The target was nicotinamidase from Helotiales.

Target sequence: MASSNFKPALIIVDLQEDFCPPNGSLAVPNGRTIIPTVNKLLTLPFALKIATKDWHPADHISFASNHANKKPYVDFTTIVNPANASETYETRLWPDHCIQNTPGAELVKELEVEKVDKIVEKGMRKE

Starting binder sequence: MIRVALFQFDDGLIVVIVVTPLPDKFRIVIDDDDDDIELEFYNDGDELYVRYNGRKITVKIDSFI

Folding the sequences together gives this model.
Amino acid sequence: MASSNFKPALIIVDLQEDFCPPNGSLAVPNGRTIIPTVNKLLTLPFALKIATKDWHPADHISFASNHANKKPYVDFTTIVNPANASETYETRLWPDHCIQNTPGAELVKELEVEKVDKIVEKGMRKE
Amino acid sequence: MIRVALFQFDDGLIVVIVVTPLPDKFRIVIDDDDDDIELEFYNDGDELYVRYNGRKITVKIDSFI
Repeated sequence: MASSNFKPALIIVDLQEDFCPPNGSLAVPNGRTIIPTVNKLLTLPFALKIATKDWHPADHISFASNHANKKPYVDFTTIVNPANASETYETRLWPDHCIQNTPGAELVKELEVEKVDKIVEKGMRKE
Repeated sequence: MIRVALFQFDDGLIVVIVVTPLPDKFRIVIDDDDDDIELEFYNDGDELYVRYNGRKITVKIDSFI
């Protein structure tokens, strides 16, 4: 059913402990300081409020620790397209982060998560 | 770096707040009434955009909080 009225949505991407100081493994500068603003936005009448979470297995291909002699931030690894073995592409490597069922993978504790309508987990495959 | 991106669909608004420092691609399914609306969100390090029904919808406003 088509409608000329759009229902506004709020999408909070990866507001997780590992991406926030002081203890996050991949902390974004000022990442934790936005939480009061995000909580205020959650009180507004958005039709849908979604939070996403990186939710990686410990053997995730993007972690530098899973590759011999590779350093996070600066090194890459090659991913082979599973649908076409002759096709490859490179992905940058990172510190371990947002590992499934660890405190670092949780949405930040200050977030009013009860006001979020849907949580979307992503990055759950090794590759 | 924290980014706020606004996407406009059919005179509507989607507000996206990105905390991660990582380029990322992910799919969000929005269950609105009886239809699922699928959005592919892309952050390739340089550009934020969404793909919907084969269309590329670029950011209207990209600012930092």

All structures and binding outcomes here were computed, and none was measured in an assay.

The first mutant combined V to P at position 15 with D to N at position 32. It was predicted to bind far less tightly than the starting design, and no reliable pose emerged. Binder V15 had made backbone hydrogen bonds with target A9 and I11. Proline lacks an amide hydrogen and probably disrupted this strand pairing, while asparagine removed the charge behind D32's salt bridge to target K7.

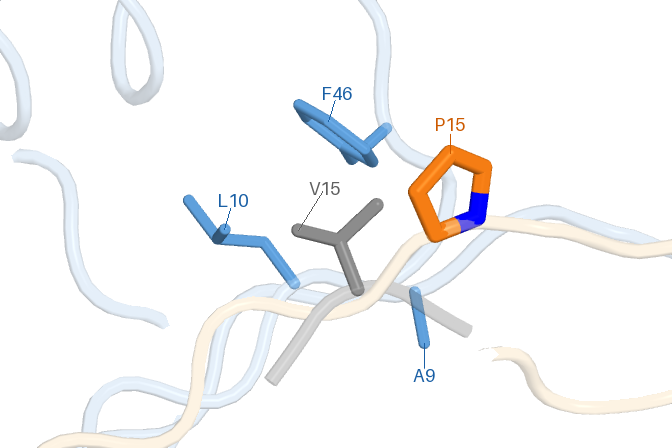
V to P at position 15, overlaid on the earlier pose near target A9, L10 and F46, with the old side chain gray, the new one orange and target residues blue. Dashes in these pictures mark polar contacts in a single prediction; the text follows the consensus of the predictions, so the two can differ.

L to A at position 13 with I to Y at position 17 was strongly detrimental to predicted binding. Both sites lay on the binder's second strand, whose backbone paired with target A9, I11 and V13. The mutant could not be placed confidently, perhaps because tyrosine was too bulky where I17 had met target V38.

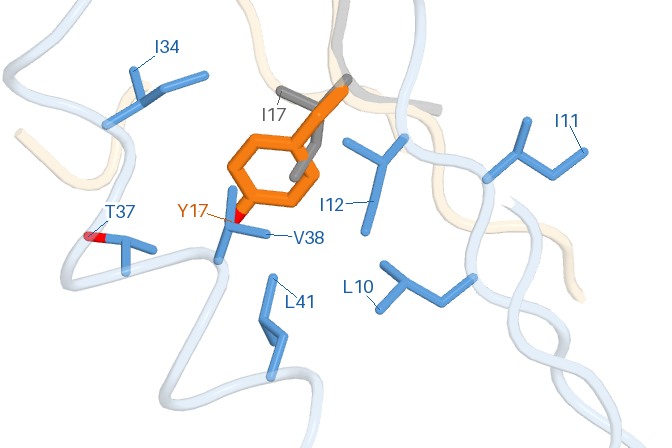
I to Y at position 17, with target I11, I34, V38 and L41.

As I read the prediction, F to W at position 9 with F to Y at position 26 was a heavy loss. Binder F9 had rested on target F6, and F26 on target V13, T52 and K122. The binding mode became uncertain, suggesting that at least one site had little room for extra bulk or polarity.

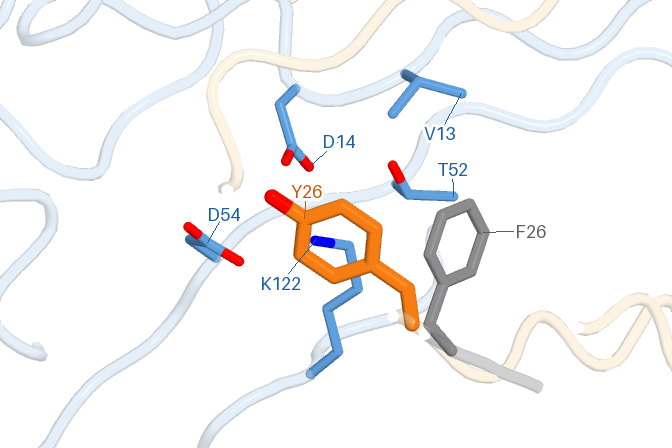
F to Y at position 26, overlaid on the earlier pose near target V13, T52 and K122.

According to the prediction, V to T at position 15 with I to F at position 65 bound worse than the best design so far. No dependable pose was found. Threonine is shaped like valine, but its hydroxyl may have suited the nonpolar target L10 and F46 poorly. The larger residue at position 65, which had touched target I34, could also have been responsible.

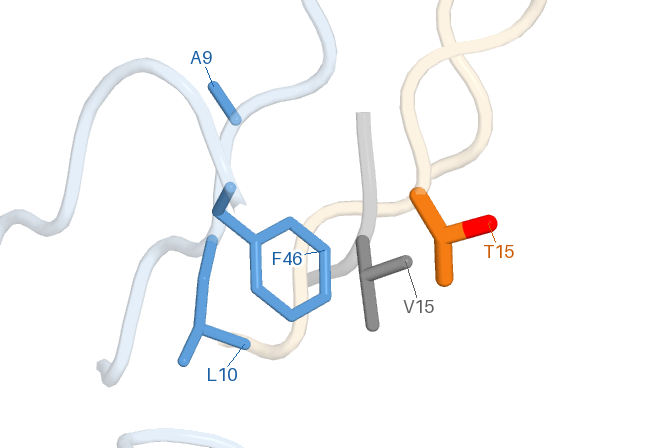
V to T at position 15, overlaid on the earlier pose near target A9, L10 and F46.

L to R at position 13 with P to F at position 21 seemed to leave predicted affinity much lower, with the pose unresolved. Arginine put a charge on the pairing strand. Phenylalanine removed a proline that had lain against target F19 and V28 and may have held the binder's loop in shape.

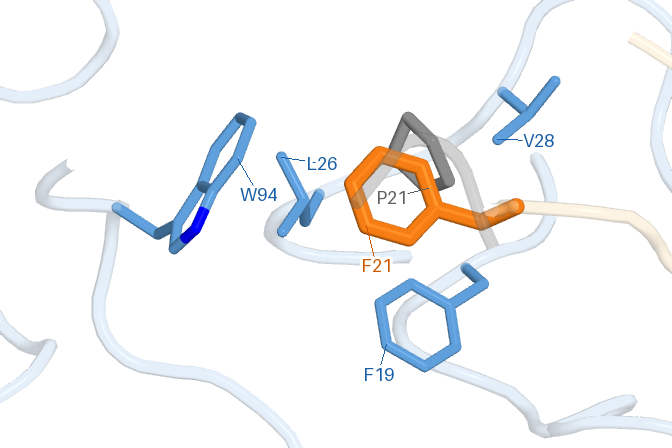
P to F at position 21, with target F19, L26, V28 and W94.

The mutant with T to V at position 20 and R to E at position 27 was expected to bind far more weakly than the best design so far. It had no trustworthy pose. Binder T20 had sat against target D14 and F19, where losing a hydroxyl beside the aspartate might have been costly. R27 had no lasting target contact, so any effect of its charge reversal was probably indirect.

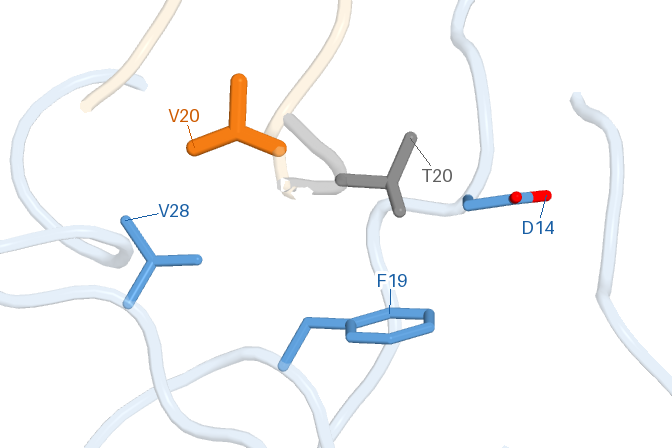
T to V at position 20, with target D14, F19 and V28.

For modelled binding, I to E at position 2 with L to E at position 13 was severely detrimental, and the complex was poorly defined. Binder I2 had covered target G31 and I34, a nonpolar helical patch unlikely to welcome a carboxylate. The other glutamate again charged the pairing strand.

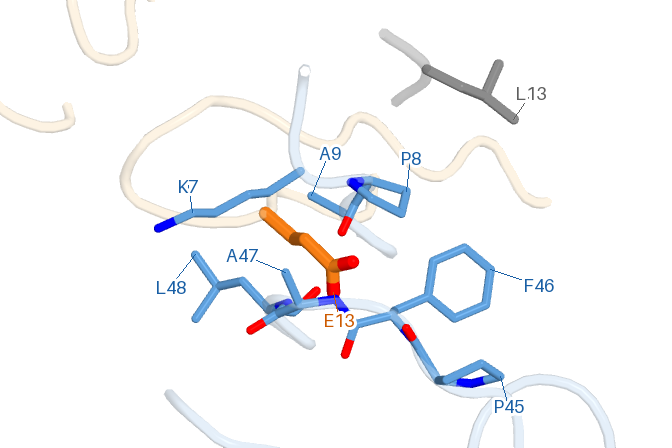
L to E at position 13, overlaid on the earlier pose near target P8, A9 and F46.

I took I to V at position 2 with T to W at position 20 to be a large predicted loss. Valine only trimmed the side chain facing target I34, whereas tryptophan added a large ring system beside target D14 and F19. Crowding there seemed the likelier cause, though no firm pose was available to confirm it.

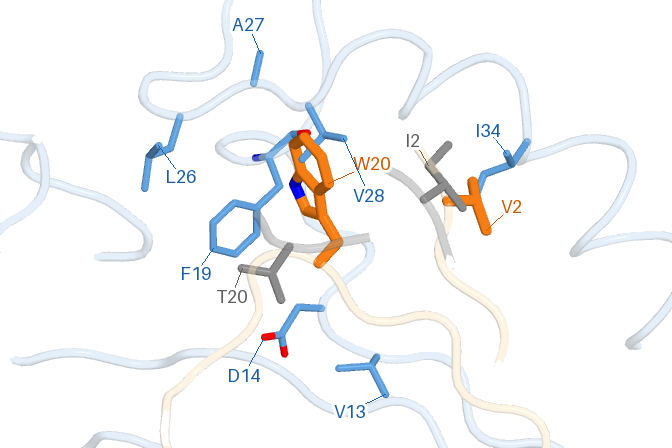
I to V at position 2 and T to W at position 20, overlaid on the earlier pose near target D14, F19 and I34.

By the prediction, D to N at position 11 with L to V at position 13 bound better than the best design so far. Binder D11 had only grazed target S4 and F6, whereas N11 settled against S4. Binder V13 kept the backbone bond to target A9 and added contact with P8. Valine's preference for strands may have helped, but the effects could not be separated. Both replacements were carried forward.

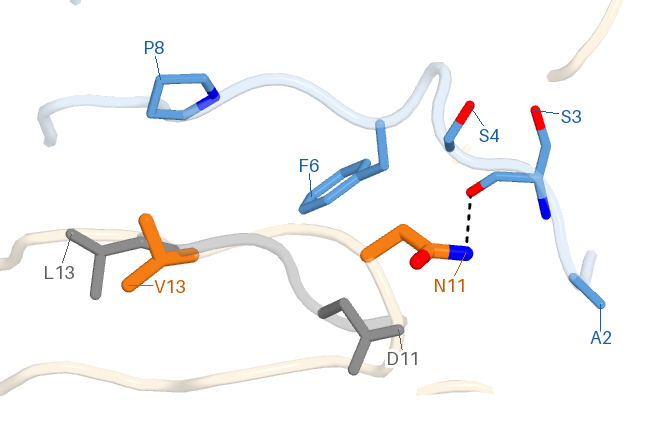
D to N at position 11 and L to V at position 13, with target S4, F6 and P8.

P to V at position 21 with D to E at position 31 appeared to lower predicted affinity sharply, leaving no convincing pose. Binder D31 had no steady target contact, so suspicion fell on the proline. As with phenylalanine, another nonpolar residue may have been unable to reproduce its fit against target F19 and V28.

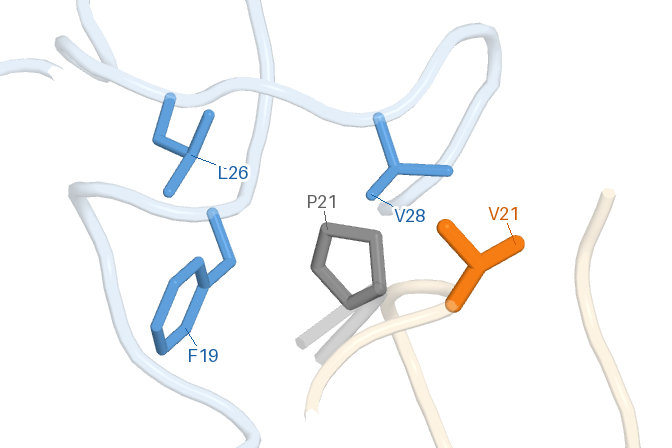
P to V at position 21, with target F19, L26 and V28.

The mutant with N to Y at position 11 and V to Y at position 19 was expected to bind less tightly than the best design so far. Binder Y11 traded contact with target S4 for a backbone bond to K7. Y19 kept valine's contacts with target V13 and L15, reached C20 and I34, and hydrogen bonded to the G31 backbone. However, binder F9, I14 and I37 all lost hold of target F6, which may have outweighed those additions.

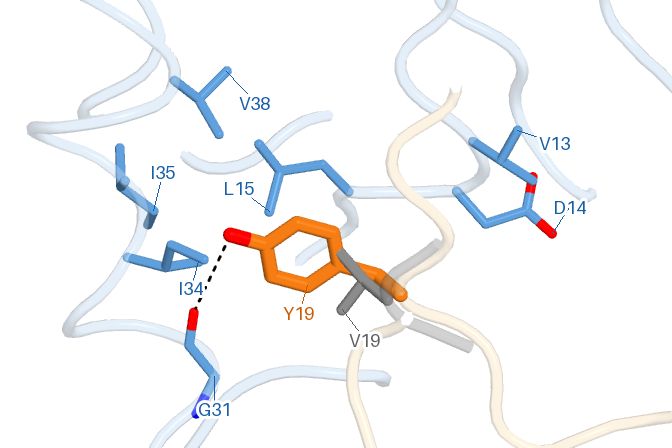
V to Y at position 19, with target V13, L15, G31 and I34.

V to K at position 19 with L to F at position 22 was highly detrimental to computed binding, and the binder's placement was uncertain. Lysine brought a charge to the site beside target L15. Phenylalanine may have been too rigid for the space L22 had filled among target F19, L26, W94 and H97.

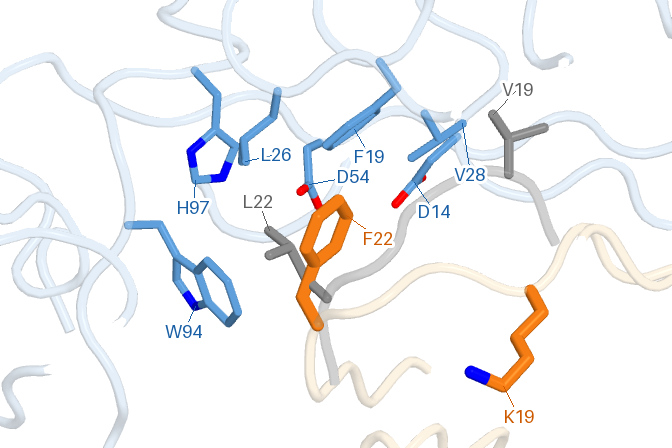
V to K at position 19 and L to F at position 22, overlaid on the earlier pose near target F19, L26, W94 and H97.

To my eye, I to Y at position 17 with T to H at position 20 was a major predicted loss. Binder H20 gained a hydrogen bond to target D14, but Y17 merely leaned on target V13, without isoleucine's backbone bonds to I11 and V13. Binder V16 now bonded to target I11, and position 13 lost its bond to A9. The strand pairing had apparently slipped.

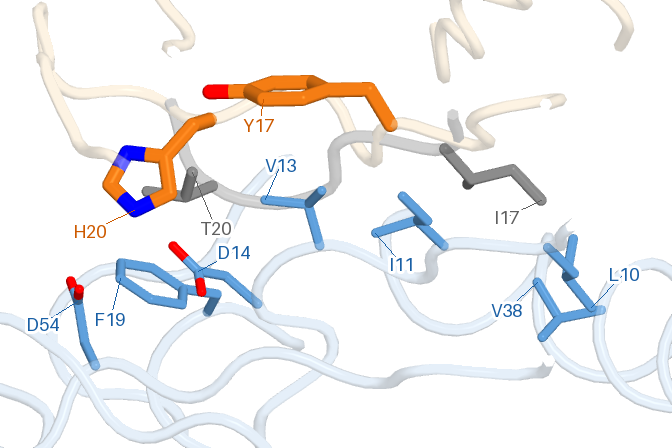
I to Y at position 17 and T to H at position 20, with target I11, V13, D14 and F19.

According to the model, V to I at position 15 with T to S at position 20 bound better than the best design so far. Binder I15 preserved the strand pairing and offered more hydrocarbon to target L10 and F46. S20 hydrogen bonded to target D14, and binder P21 reached target L26 and W94, though contacts with target S4, P8 and G31 dropped away. Since histidine had also bonded to D14, serine's small size may have mattered more than that bond. Both replacements were kept.

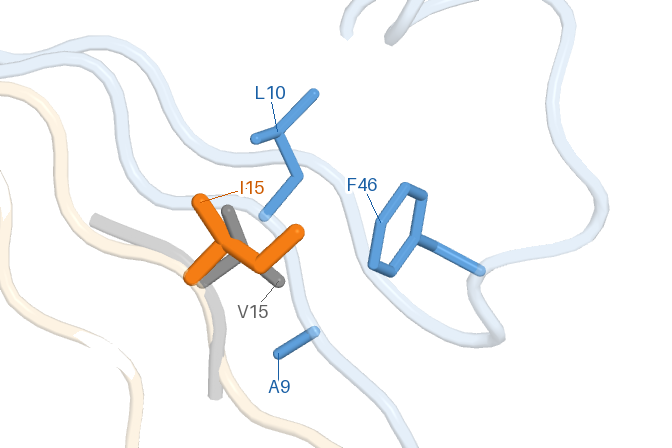
V to I at position 15, with target A9, L10 and F46.

G to V at position 12 with F to G at position 26 seemed to leave predicted affinity far lower, with no credible pose. Binder G12 had only brushed target F6, and valine may have strained the backbone there. Glycine at position 26 removed the ring that had covered target V13 and K122.

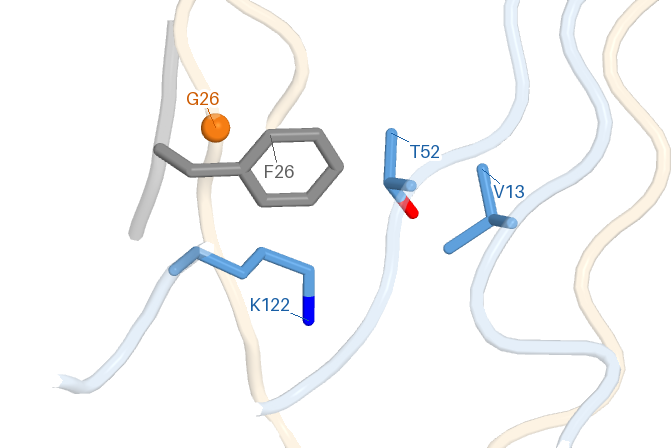
F to G at position 26, with target V13, T52 and K122.

The mutant with V to I at position 13 and F to D at position 64 was predicted to bind less tightly than the best design so far. Binder I13 kept the bond to target A9 and touched P8, but D64 lost phenylalanine's contact with target N30. Binder N11 also lost its contacts with target S4 and F6, and S20 its bond to D14. These losses may have outweighed new packing by binder L22.

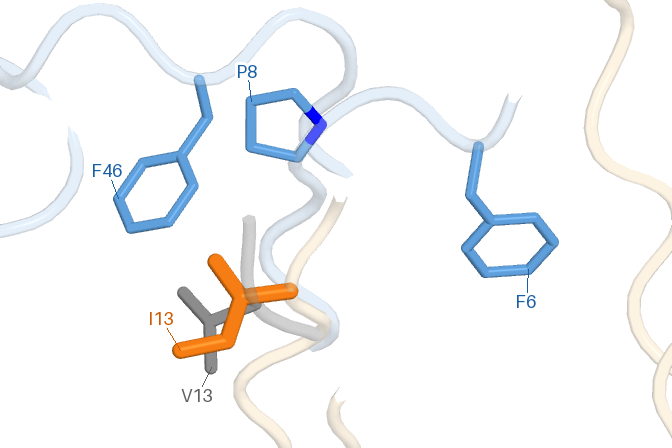
V to I at position 13, with target F6, P8 and F46.

For predicted binding, D to S at position 24 with F to I at position 41 was strongly beneficial. Binder D24 had been skimming target H60 and T91, and S24 only skimmed K122. Position 41 went from no steady contact to a faint one with target I11. Elsewhere, binder L22 gained packing against target F19 and L26, while S20 lost its bond to D14. The contacts did not explain so large a gain. Removing a negative charge may have helped, since in the starting design D24 had bridged to target K122 but also lain close to the acidic D14 and D54. Both replacements were retained.

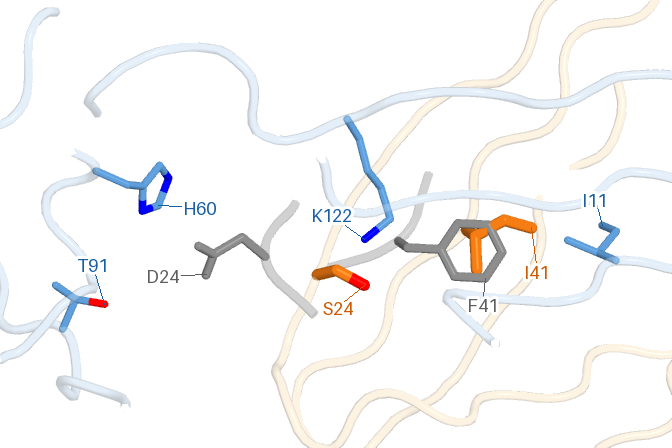
D to S at position 24 and F to I at position 41, with target I11, H60, T91 and K122.

That mutant was the best overall, with a confidently modelled interface and far better predicted binding than the starting design. It carried N11, V13, I15, S20, S24 and I41.

Final binder sequence: MIRVALFQFDNGVIIVIVVSPLPSKFRIVIDDDDDDIELEIYNDGDELYVRYNGRKITVKIDSFI

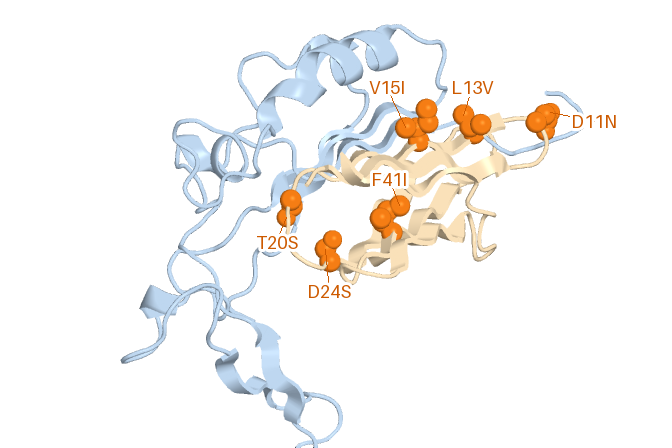
The whole final complex, with the target pale blue, the binder pale orange and side chains that differ from the start as orange spheres.

The predictions favored a binder whose positions 13, 15, 17 and 19 paired by their backbones with target A9, I11 and V13, and carried valine or isoleucine. The following loop did best with a small serine at position 20 beside target D14, and with P21 and L22 against the patch around target F19 and L26. Around this core, binder I2 met target I34, F9 and I14 met target F6, F26 met target V13, T52 and K122, and D32 formed a salt bridge with target K7. Neutral residues at positions 11 and 24 accompanied predicted gains.

The predictions disfavored proline, polar or charged residues and tyrosine along the pairing strand, bulk at position 20, and replacing P21 or F26. Because every mutant carried paired replacements, these preferences remained inferences about the individual positions.